# Designing a minibinder against a DUF3598 protein

The target is a cyanobacterial protein containing DUF3598, a domain of unknown function. Its binding site is mostly a face of β-strands, where hydrophobic side chains mix with polar ones, bordered by a helical segment near the C-terminus.

Target sequence: MNGVELFKKSMGNWEGRRWYVYDNGDKVVRYTQFSNEVIPKEKFLFPEGISVHHKFKVWNVNENKLENEMETILHACPEHIVRAVGYLGEESIECPITSVGNDMCRMITEYKNGWTHMEFFHFLTADVRARNIRYDGINCSGTFLENRVDEFSEVNPENLVQYLLKQ

The binder is a 67-residue helical miniprotein that meets this site through helices 1 and 3.

Starting design: NEELREILLEFLRVYMAMVSEKNAEKFEELYEKVKNEDLSQEELVEVHREMNILGIRIFPEEYEERR

Structure prediction before any mutation:
């Protein structure tokens, strides 16, 4: 799939579990909630593309706390995504997308500090997506398992492990 | 595709490191297949699917003991 197909398939509300392993052997587990909603077409960066309002929350399960909450605008054309990076999203970068199959693609992000991020997106079904990620710089590998939901779960920050046990 | 193959081997090694020895066996079978067989890109994509389907089932089991 290309970048436009990736965004179209990613619409709506999603809950995710993220499993990180650092090169030093440290492990971190996170829970996420995110949504994508198409913006008015006149605001698209690419006329032939798609742009979305992306909102997300990330909890650290090991520490029982909300770690990040943000919203931004993401833009896609078939060959790449433009995403905001840095503090307050004041910078943007172009992330090439390579199709690997009908339901799978690879994205590469190269940050200004020389760090890189390589990621596969794989829709196992229309409502279940896997992401397999390598970060060079912070030197970790991630596996994200994400499912579409109608409504977000209410989060109890004192027992985040329960959200890892779903599915 | 040699690049997809090498990356898939890396993720399979990560998965085996994250789980108990019992569950690592299932990922080891996929690892040996990718390492030893001349798989097409479509076959590598299917192994990637299988790896993640296994992860959906196995990773919650690995964390149940933490409650």
């Amino acid at each position: 799939m290309n970048g436009v197909e990736l965004f179209k398939k990613s619409m709506g509300n999603w809950e995710g579990r993220r499993w990180y392993v650092y090169d030093n052997g440290d492990k971190v587990v996170r829970y996420t909630q995110f949504s994508n909603e198409v913006i008015p077409k006149e605001k698209f960066l690419f006329p032939e593309g798609i742009s979305v309002h992306h909102k997300f929350k990330v909890w650290n399960v090991n520490e029982n706390k909300l770690e990040n909450e943000m919203e931004t605008i993401l833009h896609a054309c078939p060959e790449h995504i433009v995403r905001a990076v840095g503090y307050l999203g004041e910078e943007s970068i172009e992330c090439p997308i390579t199709s690997v199959g009908n339901d799978m693609c690879r994205m590469i992000t190269e940050y200004k500090n020389g760090w890189t991020h390589m990621e596969f997106f794989h829709f196992l079904t229309a409502d279940v997506r896997a992401r397999n990620i390598r970060y060079d710089g912070i030197n970790c590998s991630g596996t994200f398992l994400e499912n579409r939901v109608d409504e977000f779960s209410e989060v109890n920050p004192e027992n985040l492990v329960q959200y890892l046990l779903k599915q | 595709n040699e690049e997809l193959r090498e990356i898939l081997l890396e993720f399979l090694r990560v998965y085996m490191a994250m789980v108990s020895e019992k569950n690592a066996e299932k990922f080891e079978e996929l690892y040996e297949k990718v390492k030893n067989e001349d798989l097409s890109q479509e076959e590598l994509v299917e192994v990637h699917r299988e790896m993640n389907i296994l992860g959906i089932r196995i990773f919650p089991e690995e964390y149940e003991e933490r409650r």

Every structure and binding effect described here is predicted by computation, not measured. Each mutant is built on, and compared with, the best design so far, called the template. Mutated residues always belong to the binder, and the partners they touch belong to the target.

## Polar contacts on the sheet

The first mutant is Glu10Asp/His48Glu. Glu10 forms a salt bridge with target Arg134, while His48 rests on Met104 and His122 and hydrogen-bonds to His122 and Asn132. Once these mutations are made, the predicted interaction is severely undermined, and no reliable binding arrangement emerges. Aspartate may be too short for the bridge, or glutamate may be costly to bury in place of the histidine ring; the pair cannot tell us which.

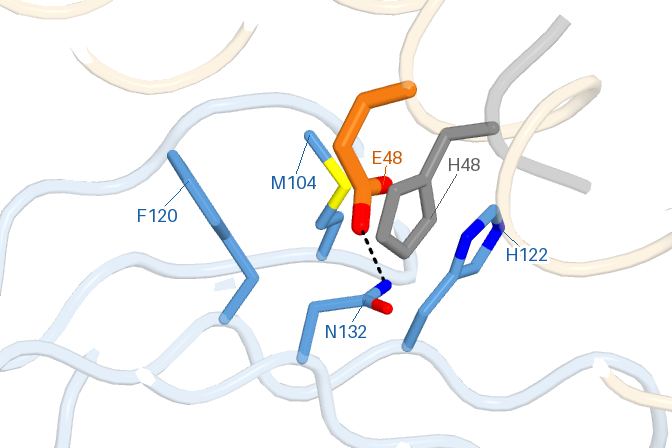
His48Glu beside target Met104, Phe120, His122 and Asn132, with the old side chain gray, the new one orange and target residues blue. The close-ups each come from a single predicted structure, whose polar contacts are dashed; the text follows the consensus of the predictions, so the two can differ.

## Around the target's Trp19 and Val21

Phe59Leu alters a helix 3 residue that lies against target Trp19. It makes predicted binding stronger and becomes the template. Leucine keeps the tryptophan contact, although binder Gln41 stops leaning on target Val100. A smaller hydrophobe may fit more comfortably, but the contacts do not explain the gain.

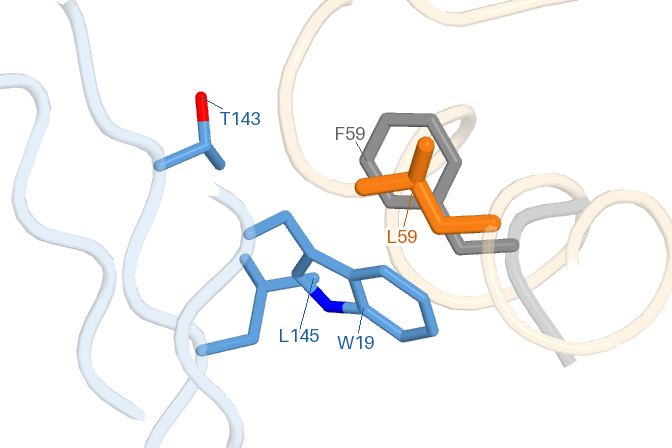
Phe59Leu with target Trp19, Thr143 and Leu145.

In Val14Leu/Pro60Val, the original valine touches target Ser141, and the proline only grazes Trp19, Leu164 and Leu165. The change hurts predicted binding badly. Leu14 adds target Val21 and Val60 meets Gln167, but binder Phe11 comes away from target Phe120. Extra bulk at 14, or a reshaped helix without the proline, may shift the fit.

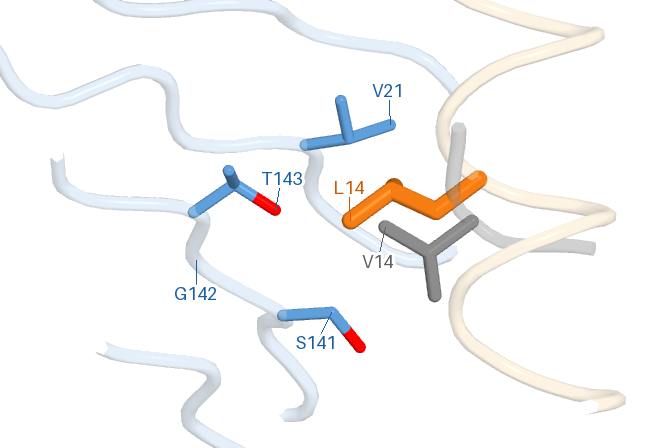
Val14Leu with target Val21, Ser141, Gly142 and Thr143.

Next is Met18Phe/Glu64Gln. Met18 sits on target Trp19 and Val21, and Glu64 brushes Leu165. With both mutations made, the modelled interaction is strengthened, and the pair is carried forward. Phe18 extends its contacts to Tyr20 and Lys27, while Gln64 settles on Leu165. A broad ring plausibly covers the strands better, and a neutral amide may suit a leucine neighbor better than a charge does. Either could supply the gain.

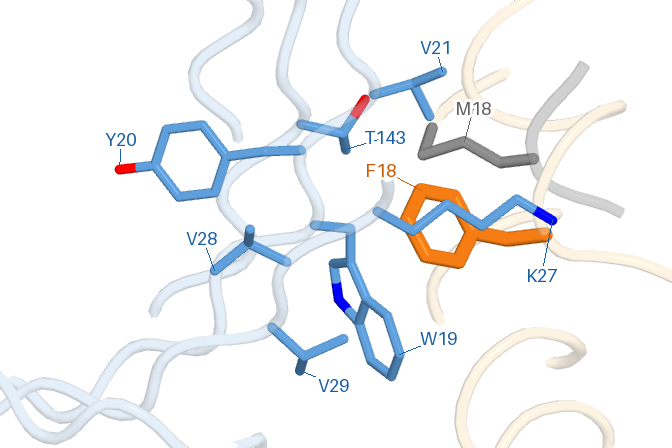
Met18Phe with target Trp19, Tyr20, Val21, Lys27, Val28, Val29 and Thr143.

Phe18Arg replaces that ring, which spans target Trp19, Tyr20, Val21 and Lys27. It makes predicted binding much weaker. Arginine keeps Val21 and hydrogen-bonds to the backbone of target Tyr22 and, through its own backbone, to Lys27, but it leaves Trp19 and Tyr20. Those bonds apparently cannot repay the lost nonpolar contact.

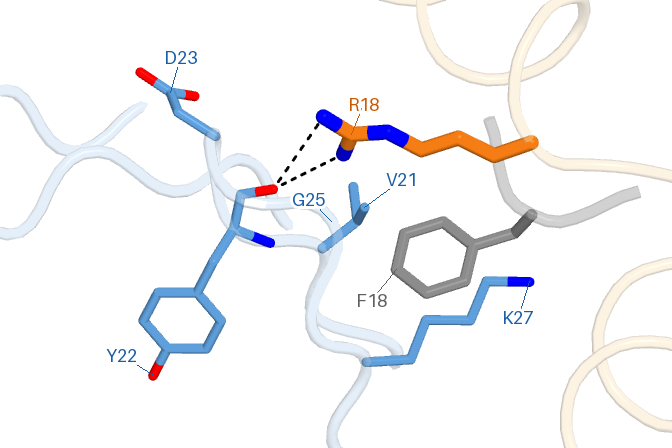
Phe18Arg with target Val21, Tyr22, Asp23, Gly25 and Lys27, the old binder superimposed on the new pose.

## Around the target's Asn132

Met51Phe changes a helix 3 residue that only skims target Asn132. The change hurts computed binding greatly, leaving no dependable model of the complex. A light contact need not mean spare room: the rigid ring may crowd the interface or the binder's own core.

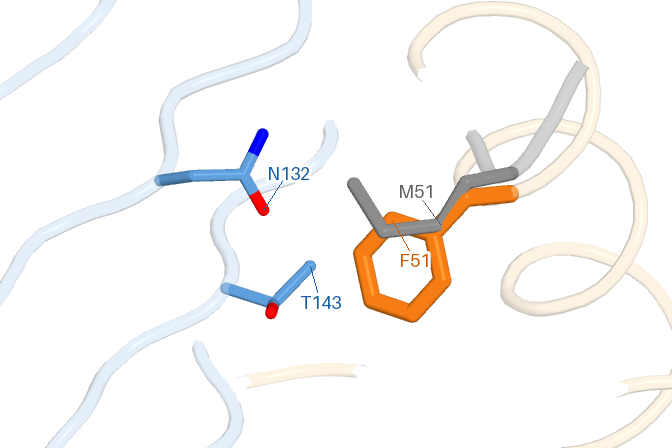
Met51Phe with target Asn132 and Thr143.

Phe11Glu replaces a helix 1 ring that rests on target Phe120, Asn132 and Ile133. Once it is made, the predicted interaction is preserved at about the template's level, and the template stays. Glutamate gives up Phe120 and Ile133 but hydrogen-bonds to Asn132. That bond, with small packing gains elsewhere, may offset the lost ring.

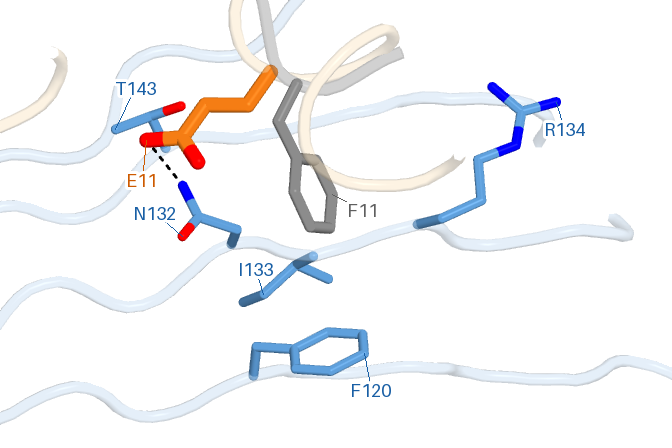
Phe11Glu with target Phe120, Asn132, Ile133, Arg134 and Thr143.

Phe11His/Asn52Arg changes the same ring together with Asn52, which lies on target Leu124 and Ala130 and hydrogen-bonds to Asn132. The pair makes predicted binding far weaker, and the binder cannot be placed with confidence. Since position 11 tolerates glutamate, suspicion falls on the long, charged arginine, though histidine is not cleared.

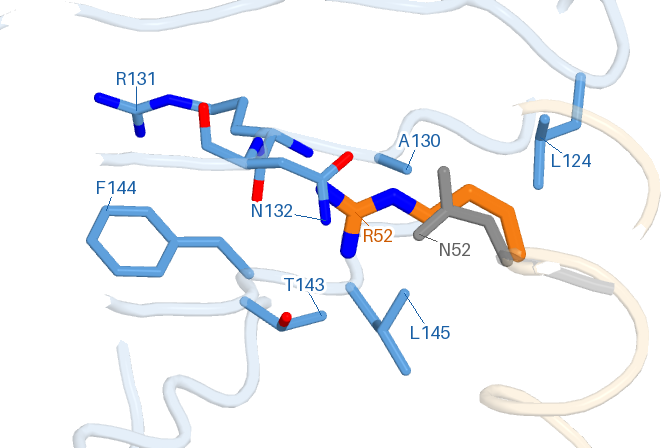
Asn52Arg with target Leu124, Ala130, Arg131, Asn132, Thr143, Phe144 and Leu145, the mutant superimposed on the template's pose.

Phe11Tyr/Phe18Leu alters two rings, one by target Phe120 and Asn132, the other over Trp19 and its neighbors. This change hurts predicted binding. Tyr11 keeps the old contacts and adds a hydrogen bond to the Asn132 backbone, whereas Leu18 reaches only Trp19 and Val21. Reduced coverage at 18 is a plausible cause, but the hydroxyl may also carry a cost.

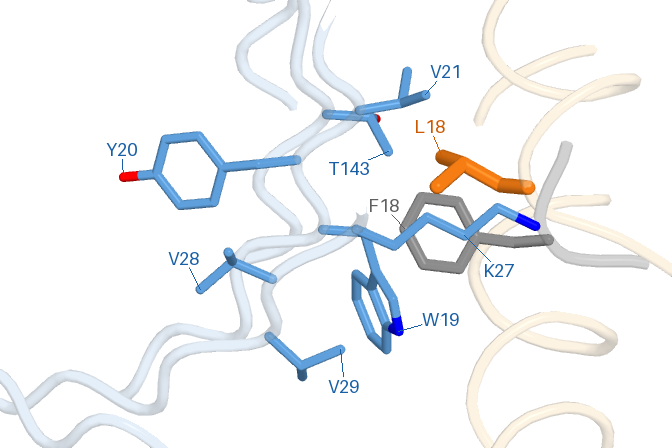
Phe18Leu with target Trp19, Tyr20, Val21, Lys27, Val28, Val29 and Thr143.

In Tyr15Ile/Asn52Phe, the tyrosine starts against target Thr143, and the asparagine beside Leu124, Ala130 and Asn132. Once both are replaced, the modelled interaction is heavily undermined. Ile15 still touches Thr143, and Phe52 spreads onto Thr143 and Leu145 but cannot keep the hydrogen bond to Asn132. Covering a polar group without partnering it may cost more than the added packing returns, and losing the tyrosine may contribute.

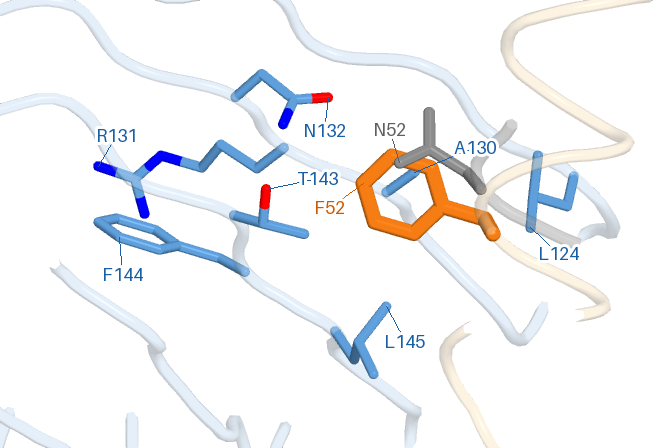
Asn52Phe with target Leu124, Ala130, Arg131, Asn132, Thr143, Phe144 and Leu145.

## Across the sheet, from the target's Leu145 to His122

Ile56Lys changes a helix 3 residue seated on target Leu145. It makes predicted binding much weaker. The binder adopts a different pose, with lysine against Leu124 instead. The likely reason is that a charged side chain is poorly accommodated on the original hydrophobic spot.

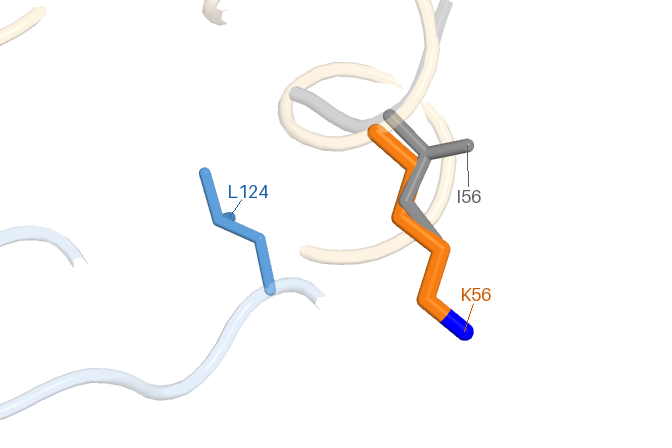
Ile56Lys with target Leu124, the old binder superimposed on the new pose.

In Val14Tyr/Pro60Ile, the valine begins on target Ser141 and Gly142, and the proline lightly touches Leu164, Leu165 and Gln167. The change hurts predicted binding severely. Yet Tyr14 gains packing and hydrogen bonds to the backbone of Trp19 and Thr143, and Ile60 meets Trp19. More contacts do not guarantee a better fit. Both mutants at these positions enlarge residue 14 and remove the proline, so the two explanations remain entangled.

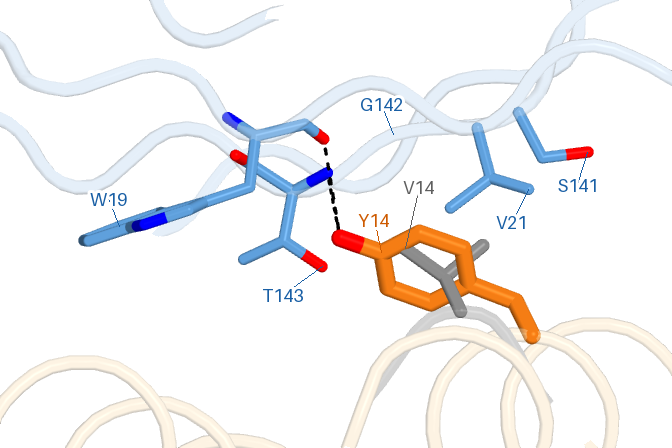
Val14Tyr with target Trp19, Val21, Ser141, Gly142 and Thr143.

Phe18Asp/Asn52Asp puts acids in place of the ring on target Trp19 and the amide bonded to Asn132. With these mutations, the computed interaction is drastically undermined, and no convincing pose remains. Both charges would face largely nonpolar surroundings, where shedding water is probably expensive.

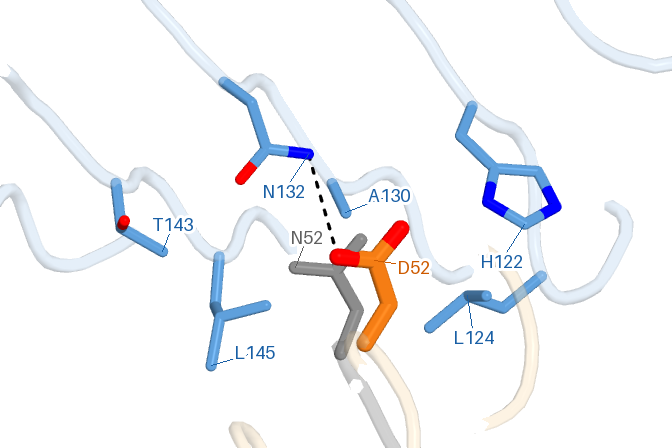
Asn52Asp with target His122, Leu124, Ala130, Asn132, Thr143 and Leu145.

His48Asn/Asn52Asp changes two residues that hydrogen-bond to target Asn132, with His48 also engaging Met104 and His122. The pair makes predicted binding far weaker, again without a trustworthy pose. Asparagine is shorter than histidine, and aspartate cannot donate a hydrogen bond, so these modest substitutions may dismantle a precise network.

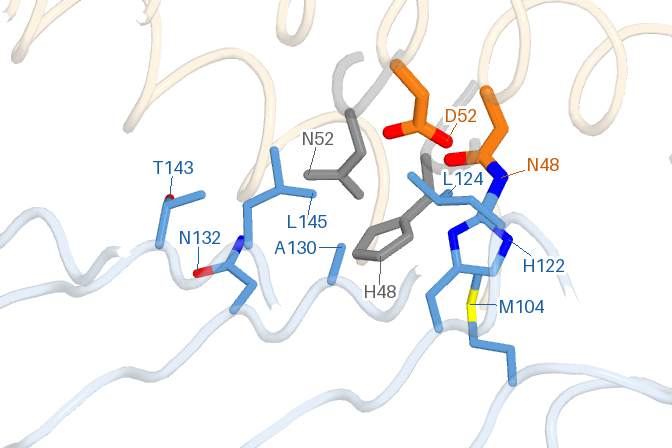
His48Asn/Asn52Asp with target Met104, His122, Leu124, Ala130, Asn132, Thr143 and Leu145.

## The target's Phe120 region and the periphery

In Ile7Met/Ile53Phe, Ile7 starts on target Phe120 and Arg134, and Ile53 just reaches Leu124. The change helps predicted binding and gives a new template. Met7 keeps its partners and adds Met118, while Phe53 rests properly on Leu124. Both side chains seem to extend onto available hydrophobic surface, though their contributions cannot be separated.

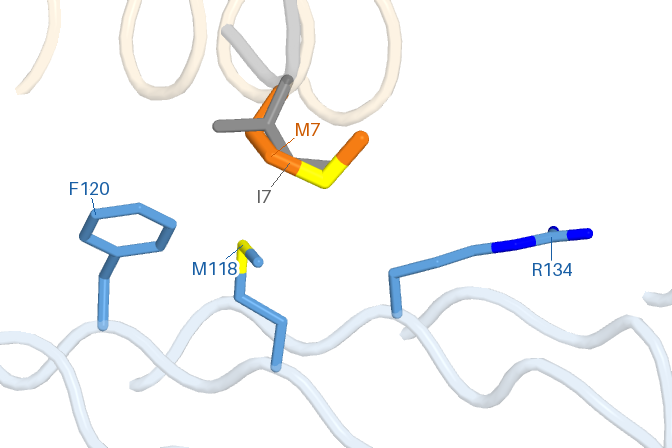
Ile7Met with target Met118, Phe120 and Arg134.

Phe11Tyr/Phe18Tyr adds a hydroxyl to each of two rings, one on target Phe120, Asn132 and Ile133, the other stretching from Trp19 to Val29. Once it is made, the predicted interaction is sharply undermined, and the binder's placement becomes uncertain. Tyr11 kept a defined pose alongside Leu18, which hints that the hydroxyl at 18 is the greater problem, although the template has changed since.

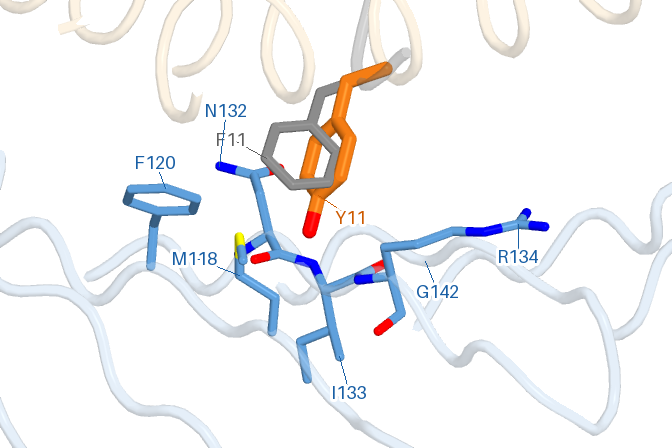
Phe11Tyr with target Met118, Phe120, Asn132, Ile133, Arg134 and Gly142, the mutant superimposed on the template's pose.

Glu29Lys reverses a charge on helix 2, at a residue with no persistent target contact. It makes predicted binding essentially no different, and the template is retained. Lysine also stays clear of the target, which probably explains the tolerance.

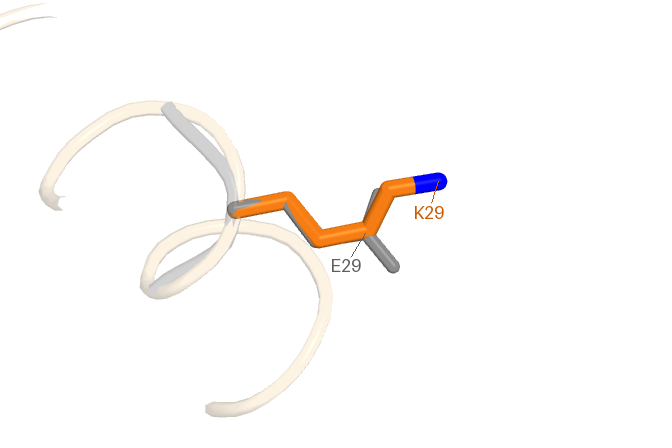
Glu29Lys, with no target residue near enough to draw.

## The whole interface

The best design carries Ile7Met/Met18Phe/Ile53Phe/Phe59Leu/Glu64Gln. It is predicted to bind far better than the starting design, with a confidently modelled interface.

Final design: NEELREMLLEFLRVYMAFVSEKNAEKFEELYEKVKNEDLSQEELVEVHREMNFLGIRILPEEYQERR

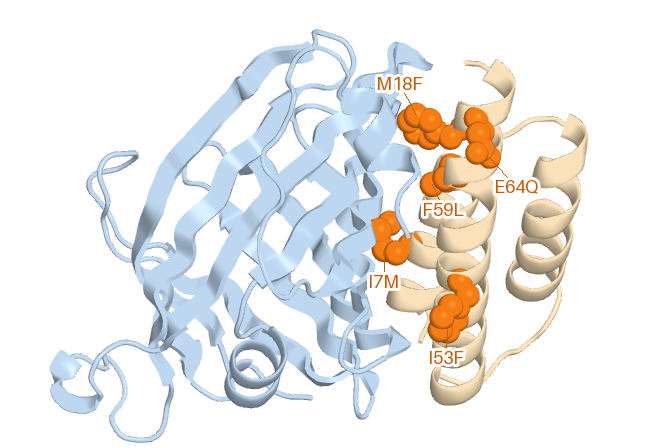
The final complex, with the target pale blue, the binder pale orange and side chains that differ from the start as orange spheres.

The predictions favor hydrophobic side chains around a polar center. On the binder, that means phenylalanine at 18 across the target's Trp19 strand, leucine at 59 against Trp19, and isoleucine at 56 on Leu145. Met7 on target Met118 and Phe120 and Phe53 on Leu124 are favored as a pair, and Gln64 on Leu165 together with Phe18.

At the center, the predictions favor keeping binder His48 and Asn52 hydrogen-bonded to target Asn132, and Glu10 paired with Arg134, although none was changed alone. Position 11 accepts either phenylalanine or glutamate, and position 29, away from the target, takes either charge.

The changes to avoid are charges at binder positions 18 and 56, an aromatic ring at 51, and enlarging Val14 while replacing Pro60. Paired mutants also argue against tyrosine at both 11 and 18, and against charged or bulky replacements for Asn52.